The site on the ubiquitin-like modifier HUB1 poses a problem of mixed chemistry: a helix displays leucine and alanine side chains, with lysines and aspartates close around them. A nanobody has to cover that small nonpolar patch while leaving the charged groups either a partner or access to water.

The HUB1 sequence: MKALPPKRPIQYNLIEVEVNDRLGKKVRVKCSPSDTVGDFKKLVAAQIGTDPKKVILKKWYKEYKDHITLDDYEIHNGMNLELYYR

The starting nanobody: QVQLQESGGGLVQAGGSLRLSCAASGNTSSIFITGWYRQAPGKERELVASILYTGYEKYADSVKGRFTISRDNAKNTVYLQMNSLKPEDTAVYYCAAPGRSDFSSGGYSPAYMRYWGQGTQVTVSS

Co-folded model of the target and the binder:
């Protein structure tokens, strides 16, 4: 069993991603680039008070899938994503 | 595997202050959220405050403005600073964390917390 690395992004390397709903509400959510989209949805849901299973994130019609990291999707600091509810 | 240990409870007069500590050990990099809960005799455990690994804080309405949650990453310790204490704050205080896969919209409920400390008694006398 390999020891997990420390959560160094908490100390240094958090990014901030903006999430907009269809009513114009914007929420800025701190996260790690190494988080999966699924983990990021949990952070979003915790901040806005909803069920992460109901959260859908898109950019330009493309839906982001839960098991892929923010890094792998090239989601960077300051990026804006669209929030929908299933 | 995560172990949580509370300390800092005790007897204090109304209006006083206490600082609770929750020291974490084991696989602490998996802790997504740490919450403080309290349980008065004959009552259910209730959320008092929580902090995400990102630093985002949430408070129960009954403690807003009086209690402050914080984290010291170097010590793997979460604190609850309790000011302006009232007799109604008398309870056993627990720190708790879910497993990473257990977190959901119901994740603030005690039922979703996998790891619990042993609890520390806070008694506020009038």
């Amino acid at each position: 069993m390999k020891a997990l690395p420390p959560k160094r992004p908490i100390q240094y390397n958090l990014i901030e991603v903006e999430v907009n709903d269809r009513l114009g509400k914007k929420v800025r959510v701190k996260c790690s680039p190494s988080d999966t989209v699924g983990d990021f949805k949990k952070l979003v849901a915790a901040q806005i008070g909803t069920d992460p299973k109901k959260v859908i994130l898109k950019k330009w019609y493309k839906e982001y899938k839960d098991h892929i990291t923010l890094d792998d999707y090239e989601i960077h600091n300051g990026m804006n994503l669209e929030l929908y509810y299933r | 595997q995560v172990q949580l240990q509370e300390s800092g409870g005790g007897l204090v007069q109304a209006g006083g202050s206490l600082r609770l500590s929750c020291a974490a050990s084991g696989n602490t990099s998996s802790i997504f959220i740490t919450g403080w809960y309290r349980q008065a005799p004959g009552k259910e455990r209730e959320l008092v405050a929580s902090i995400l690994y990102t630093g985002y804080e949430k408070y129960a309405d009954s403690v807003k403005g009086r209690f402050t949650i914080s984290r010291d990453n170097a010590k793997n310790t979460v604190y609850l600073q309790m000011n302006s204490l009232k007799p109604e704050d008398t309870a056993v205080y627990y720190c708790a964390a879910p497993g990473r896969s257990d977190f959901s919209s119901g994740g603030y409920s005690p039922a979703y917390m996998r790891y619990w400390g042993q609890g520390t008694q806070v008694t506020v006398s009038s």

Every structure and effect here comes from a computed prediction of the interface, and none is measured. Numbering runs sequentially along each chain, without an antibody scheme.

At the start, binder F32 in CDR1 and L52, Y53, T54 and Y56 in CDR2 cover the helix around target L43, A46 and Q47. From CDR3, R100 pairs with target D39, F103 lies against target K42 and A46, and S105 meets target D51. All mutations are in the nanobody, and each mutant is built on and compared with the incumbent, the best design so far.

The first mutant is T54W, at a threonine that rests against target K30 and L43. It ranks lower than the starting design. No reliable binding geometry emerges, so the cause is a guess, but an indole may be too large for the space the threonine occupies.

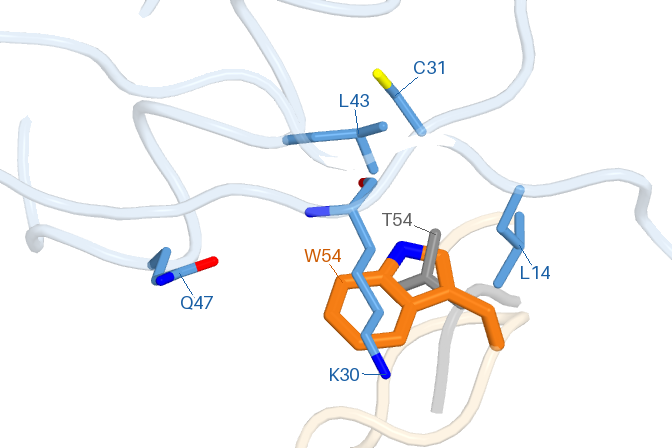
T54W near target K30, L43 and Q47, with the old side chain in gray, the new one in orange and target residues in blue. Here and below, any dashes link polar atoms that lie close in one sampled model; the text follows the consensus of the predictions, so the two can differ.

I31A shortens a CDR1 isoleucine that has no consistent contact with HUB1. The mutation is predicted to be deleterious, and the nanobody's placement becomes uncertain. Direct contacts do not explain this, although the isoleucine could help shape the loop that presents its neighbour F32.

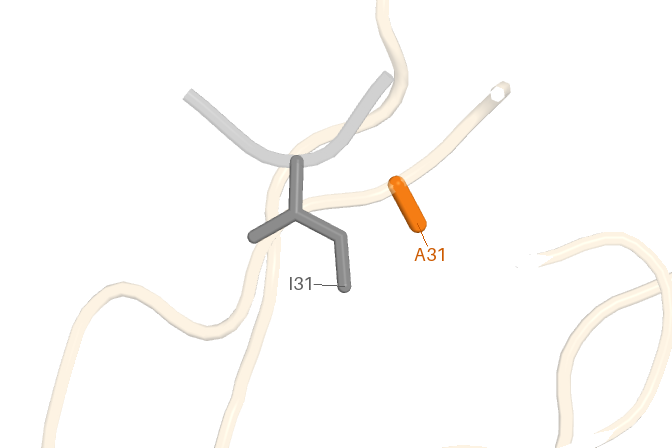
I31A laid onto the earlier design's pose, with no target residue close enough to draw.

T54V comes together with S101F, changing the threonine beside target K30 and L43 and a CDR3 serine that grazes target K42. This pair ranks lower, with no dependable pose. Valine is about the size of threonine, so the missing hydroxyl may matter, but the bulky new phenylalanine could equally be responsible.

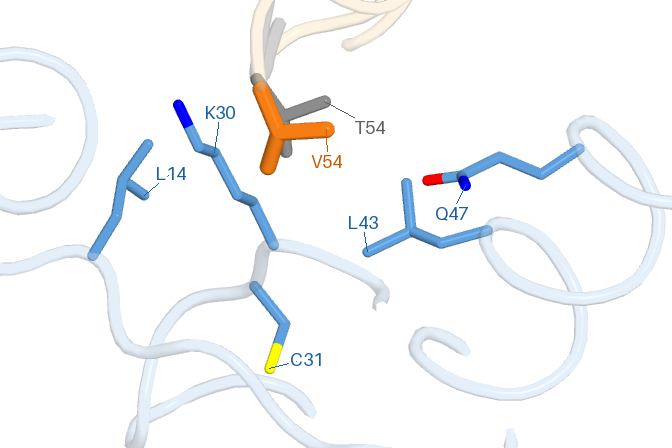
T54V laid onto the earlier design's pose, near target L14, K30 and L43.

The next mutant combines Y56I, at the tyrosine lying against target Q47, with S101R, at the serine near target K42. It is predicted to destabilize the complex, and its contacts cannot be assigned. Losing a flat ring and bringing a positive charge toward a lysine are both plausible costs.

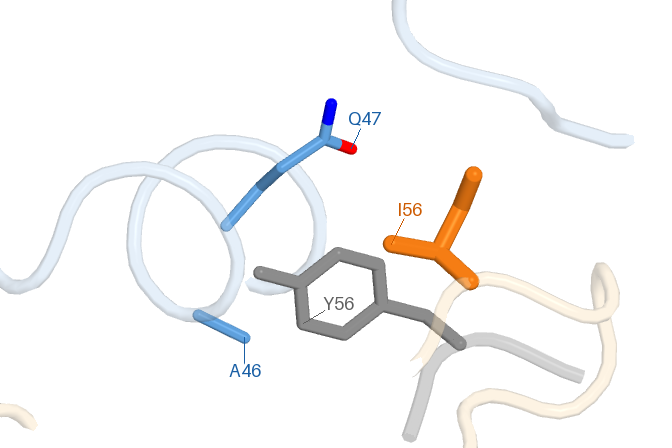
Y56I with target A46 and Q47.

Y53I, S104Y and Y108F arrive together. Binder Y53 hydrogen bonds to target D35 and the backbone of target S32 while leaning on target L43. In CDR3, S104 only brushes target P52 and K53, as Y108 does target A46. The mutant ranks lower and has no well-defined pose. Isoleucine cannot make the tyrosine's side-chain hydrogen bonds, though the other mutations may share the blame.

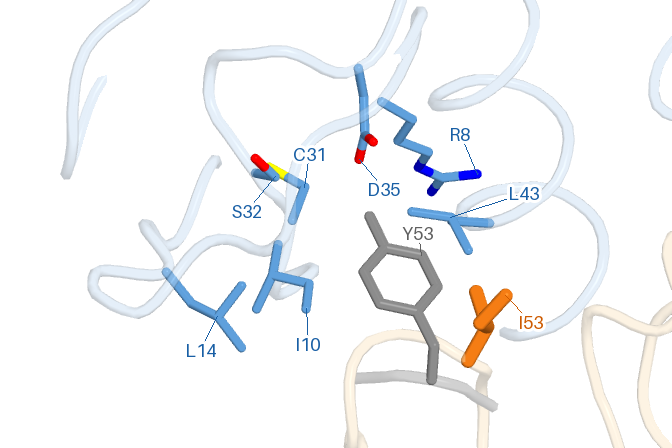
Y53I among target residues including S32, D35 and L43.

Y56W changes the ring against target Q47, and the accompanying Y112K replaces a CDR3 tyrosine with no lasting target contact. This mutant ranks far higher and becomes the incumbent, so both mutations carry forward. W56 still lies against target Q47, and K112 makes no regular contact. The pose shifts, bringing binder N73 against target Y12 and taking binder F103 off target K42. The broader indole may cover the glutamine better, or the lysine may alter how CDR3 sits, but neither can be credited alone.

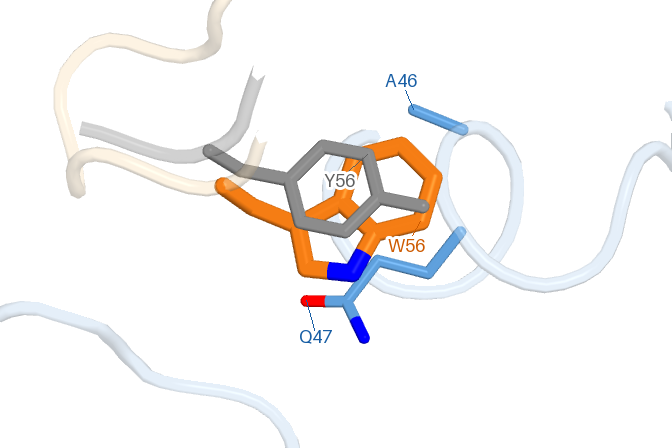
Y56W beside target A46 and Q47.

On that background, Y53R replaces the tyrosine that engages target S32, D35 and L43. The prediction is strongly deleterious. R53 forms salt bridges with target D35 and D39, but the hydrogen bond to the target backbone and the contact with target L43 are gone. Surface ion pairs compete with water, and here they may not repay what is lost.

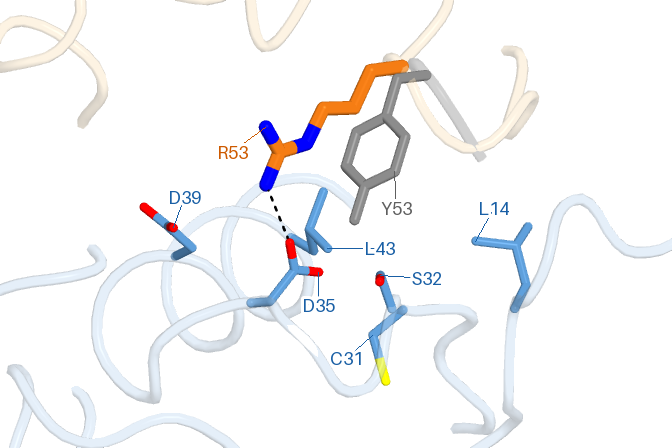
Y53R with target S32, D35, D39 and L43.

Another mutant pairs Y53R, at the same tyrosine, with S105A, which removes the hydroxyl from the serine touching target D51. It ranks lower than the incumbent. R53 now pairs only with target D35, and A105 makes glancing contact with target T50 and D51. The drop is smaller than with Y53R alone, so alanine seems to soften the penalty, for reasons the contacts leave unclear.

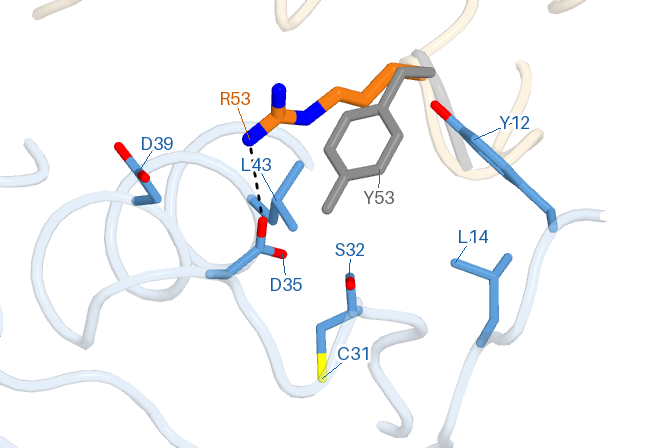
Y53R near target Y12, S32, D35, D39 and L43.

Y53I with W56Y removes the tyrosine bonded to target S32 and D35 and restores the original ring against target Q47. Together they are predicted to destabilize the complex greatly, leaving no trustworthy pose. Both mutants containing I53 lose ground, which fits a need for a polar tip there, but neither isolates that mutation.

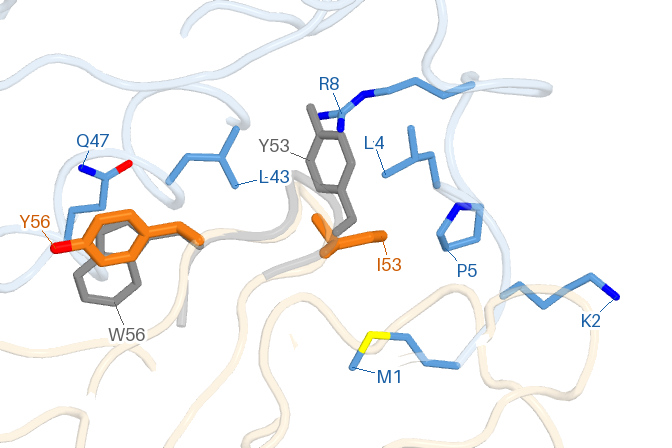
Y53I and W56Y with target residues including R8, L43 and Q47.

F32S exchanges the CDR1 ring that covers target K42 and L43 for a small polar group. It ranks far lower, and the binding mode is unresolved. As a lone mutation, it points directly to F32. Phenylalanine probably shields the leucine and the hydrocarbon stem of the lysine, which serine is too short and polar to do.

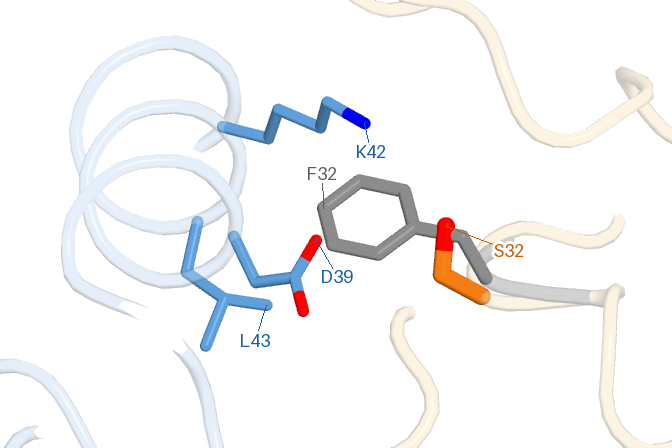
F32S laid onto the earlier design's pose, with target D39, K42 and L43.

Next come Y53V, R100H and Y108L. Binder Y53 holds target S32, D35 and L43. Binder R100 forms a salt bridge with target D39 and a backbone hydrogen bond to target K42, whose like charge is close by, while binder Y108 now hydrogen bonds to the backbone of target A46. The combination is predicted to be highly deleterious, and no clear arrangement is found. Removing so much polar chemistry at once is a likely cause, with each position's share unknown.

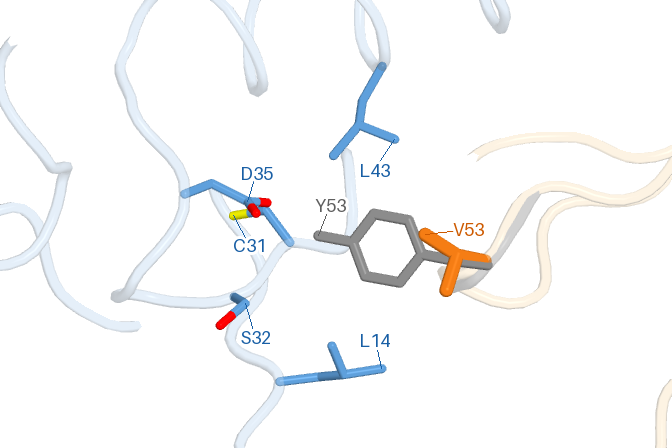
Y53V laid onto the earlier design's pose, near target S32, D35 and L43.

S105G strips the side chain from the serine next to target D51. The mutant ranks lower. G105 only skims target A45, A46, T50 and P52, although binder F103 regains its contact with target K42. Glycine may cost some packing and also loosen the loop, and the flexibility would help explain why alanine shows no such penalty alongside R53.

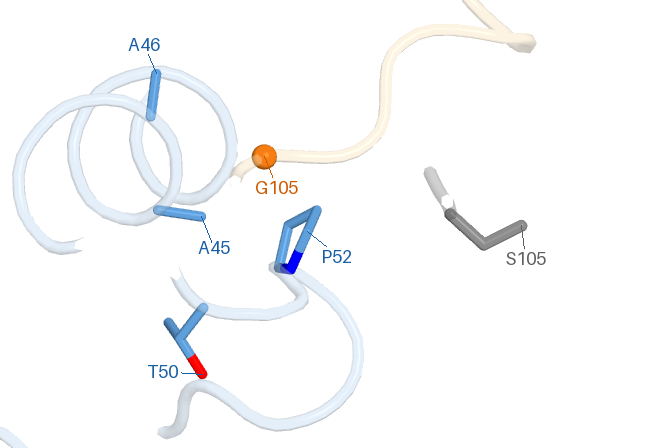
S105G with the old binder laid onto the new pose, near target A45, A46, T50 and P52.

I33L, Y53R and A111S combine a change at the tyrosine facing target S32, D35 and L43 with changes at CDR1 and CDR3 positions that lack persistent target contact. The set is predicted to be beneficial, and all three pass into the new incumbent. R53 makes a salt bridge with target D35 while lying against target L43, and binder F32 gains target A46. Binder T54 loses a contact with target L14, binder N73 leaves target Y12, and binder R100 gives up its salt bridge with target D39.

Since Y53R alone is strongly unfavourable on the same background, I33L, A111S or both must make the difference. Neither new residue steadily touches HUB1, so they may act by adjusting the loops until the arginine can serve the aspartate and the leucine together.

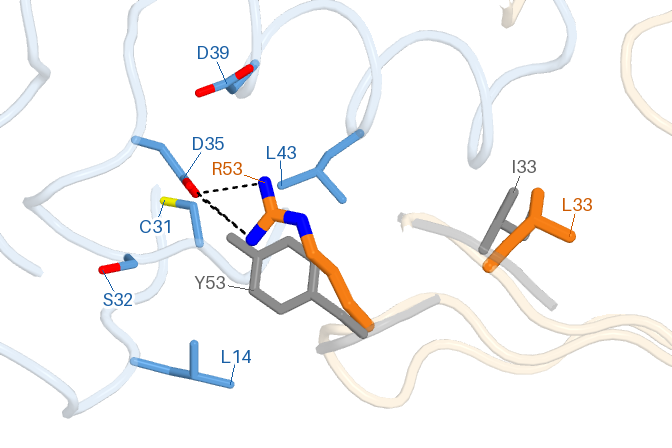
Y53R and I33L with target S32, D35, D39 and L43.

S101G removes a CDR3 serine side chain that has no consistent target contact in this incumbent. It is predicted to stabilize the complex and is kept, making this mutant the incumbent. The backbone of G101 hydrogen bonds to target K42. Glycine can adopt backbone angles that are strained for other residues, which plausibly lets the loop turn toward the lysine.

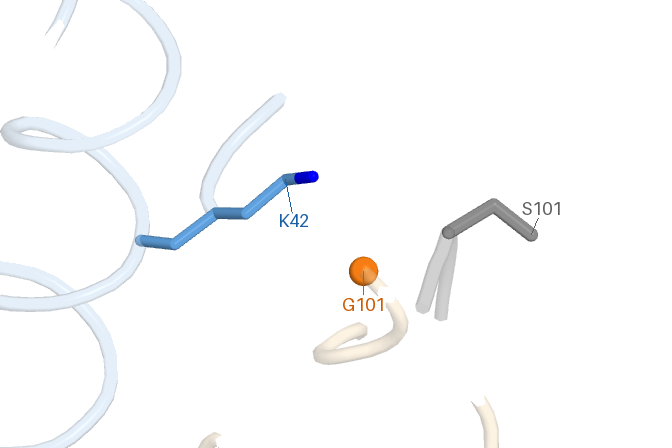
S101G beside target K42.

R53K keeps the positive charge on the residue that pairs with target D35 and rests on target L43. This mutant ranks far lower. K53 preserves those contacts, yet binder F32 loses target L43 and A46, and binder G101 loses its hydrogen bond to target K42. Arginine's longer reach and flat guanidinium may hold an orientation on which the neighbouring loops depend, so even a conservative swap can have distant effects.

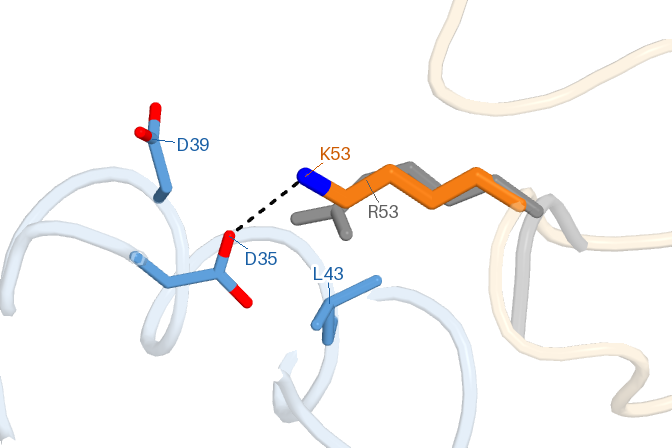
R53K with target D35, D39 and L43.

F32Y, L52I and R53Y alter the ring over target K42, L43 and A46, the leucine against target A46, and the arginine paired with target D35. A large destabilization is predicted, with no credible pose to inspect. A hydroxyl on the nonpolar patch, a differently branched side chain and a lost salt bridge could each contribute. The incumbent stays.

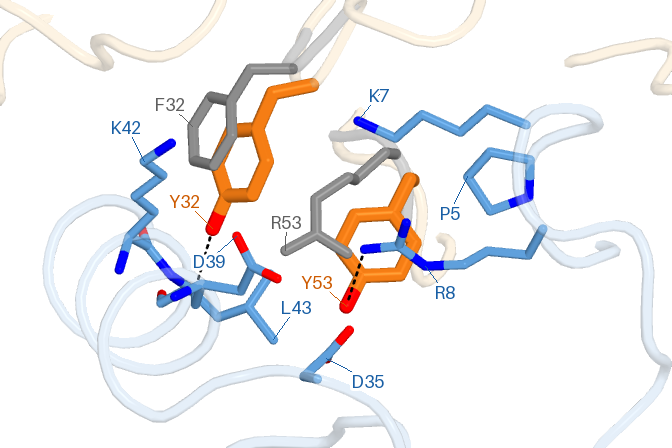
R53Y and F32Y among target residues including D35, D39, K42 and L43.

The best design overall is the S101G mutant, which carries I33L, Y53R, Y56W, S101G, A111S and Y112K. It ranks far higher than the start, and its interface is predicted with confidence.

Its sequence: QVQLQESGGGLVQAGGSLRLSCAASGNTSSIFLTGWYRQAPGKERELVASILRTGWEKYADSVKGRFTISRDNAKNTVYLQMNSLKPEDTAVYYCAAPGRGDFSSGGYSPSKMRYWGQGTQVTVSS

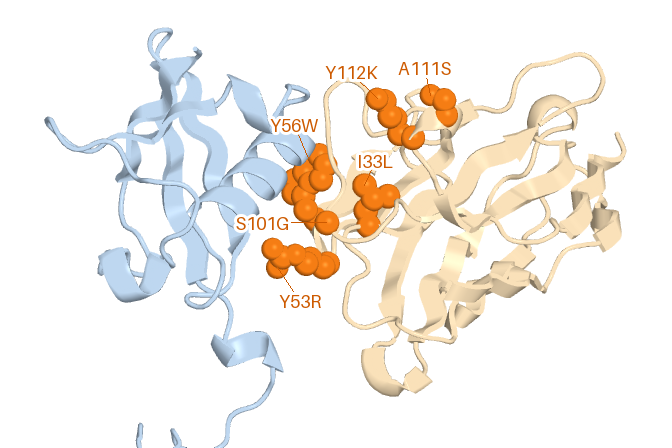
The whole final complex, with the target in pale blue, the binder in pale orange and side chains that differ from the start as orange spheres.

For this face of HUB1, the predictions favour nonpolar cover over the helix. Binder F32 spans target K42, L43 and A46, joined by binder L52 on target A46 and binder F103 on target A45, A46 and P52, although only F32 is tested alone. A compact threonine at binder position 54 suits target K30 and L43. An aromatic ring at binder position 56 suits target Q47, with tryptophan favoured when it comes with binder K112.

Around that core, they favour well-placed polar groups. Binder position 53 does best when it reaches target D35 and also covers target L43, as tyrosine does and as arginine does in the company of binder L33 and S111. In CDR3, G101 offers its backbone to target K42, S105 sits against target D51, and Y108 hydrogen bonds to the backbone of target A46.

On the binder, the predictions argue against serine at 32, tryptophan at 54, lysine at 53, alanine at 31 and glycine at 105. Isoleucine or valine at 53 and large residues at 101 are also suspect, though seen only in combinations. Above all, they disfavour a salt bridge that comes at the expense of contact with the helix's nonpolar patch.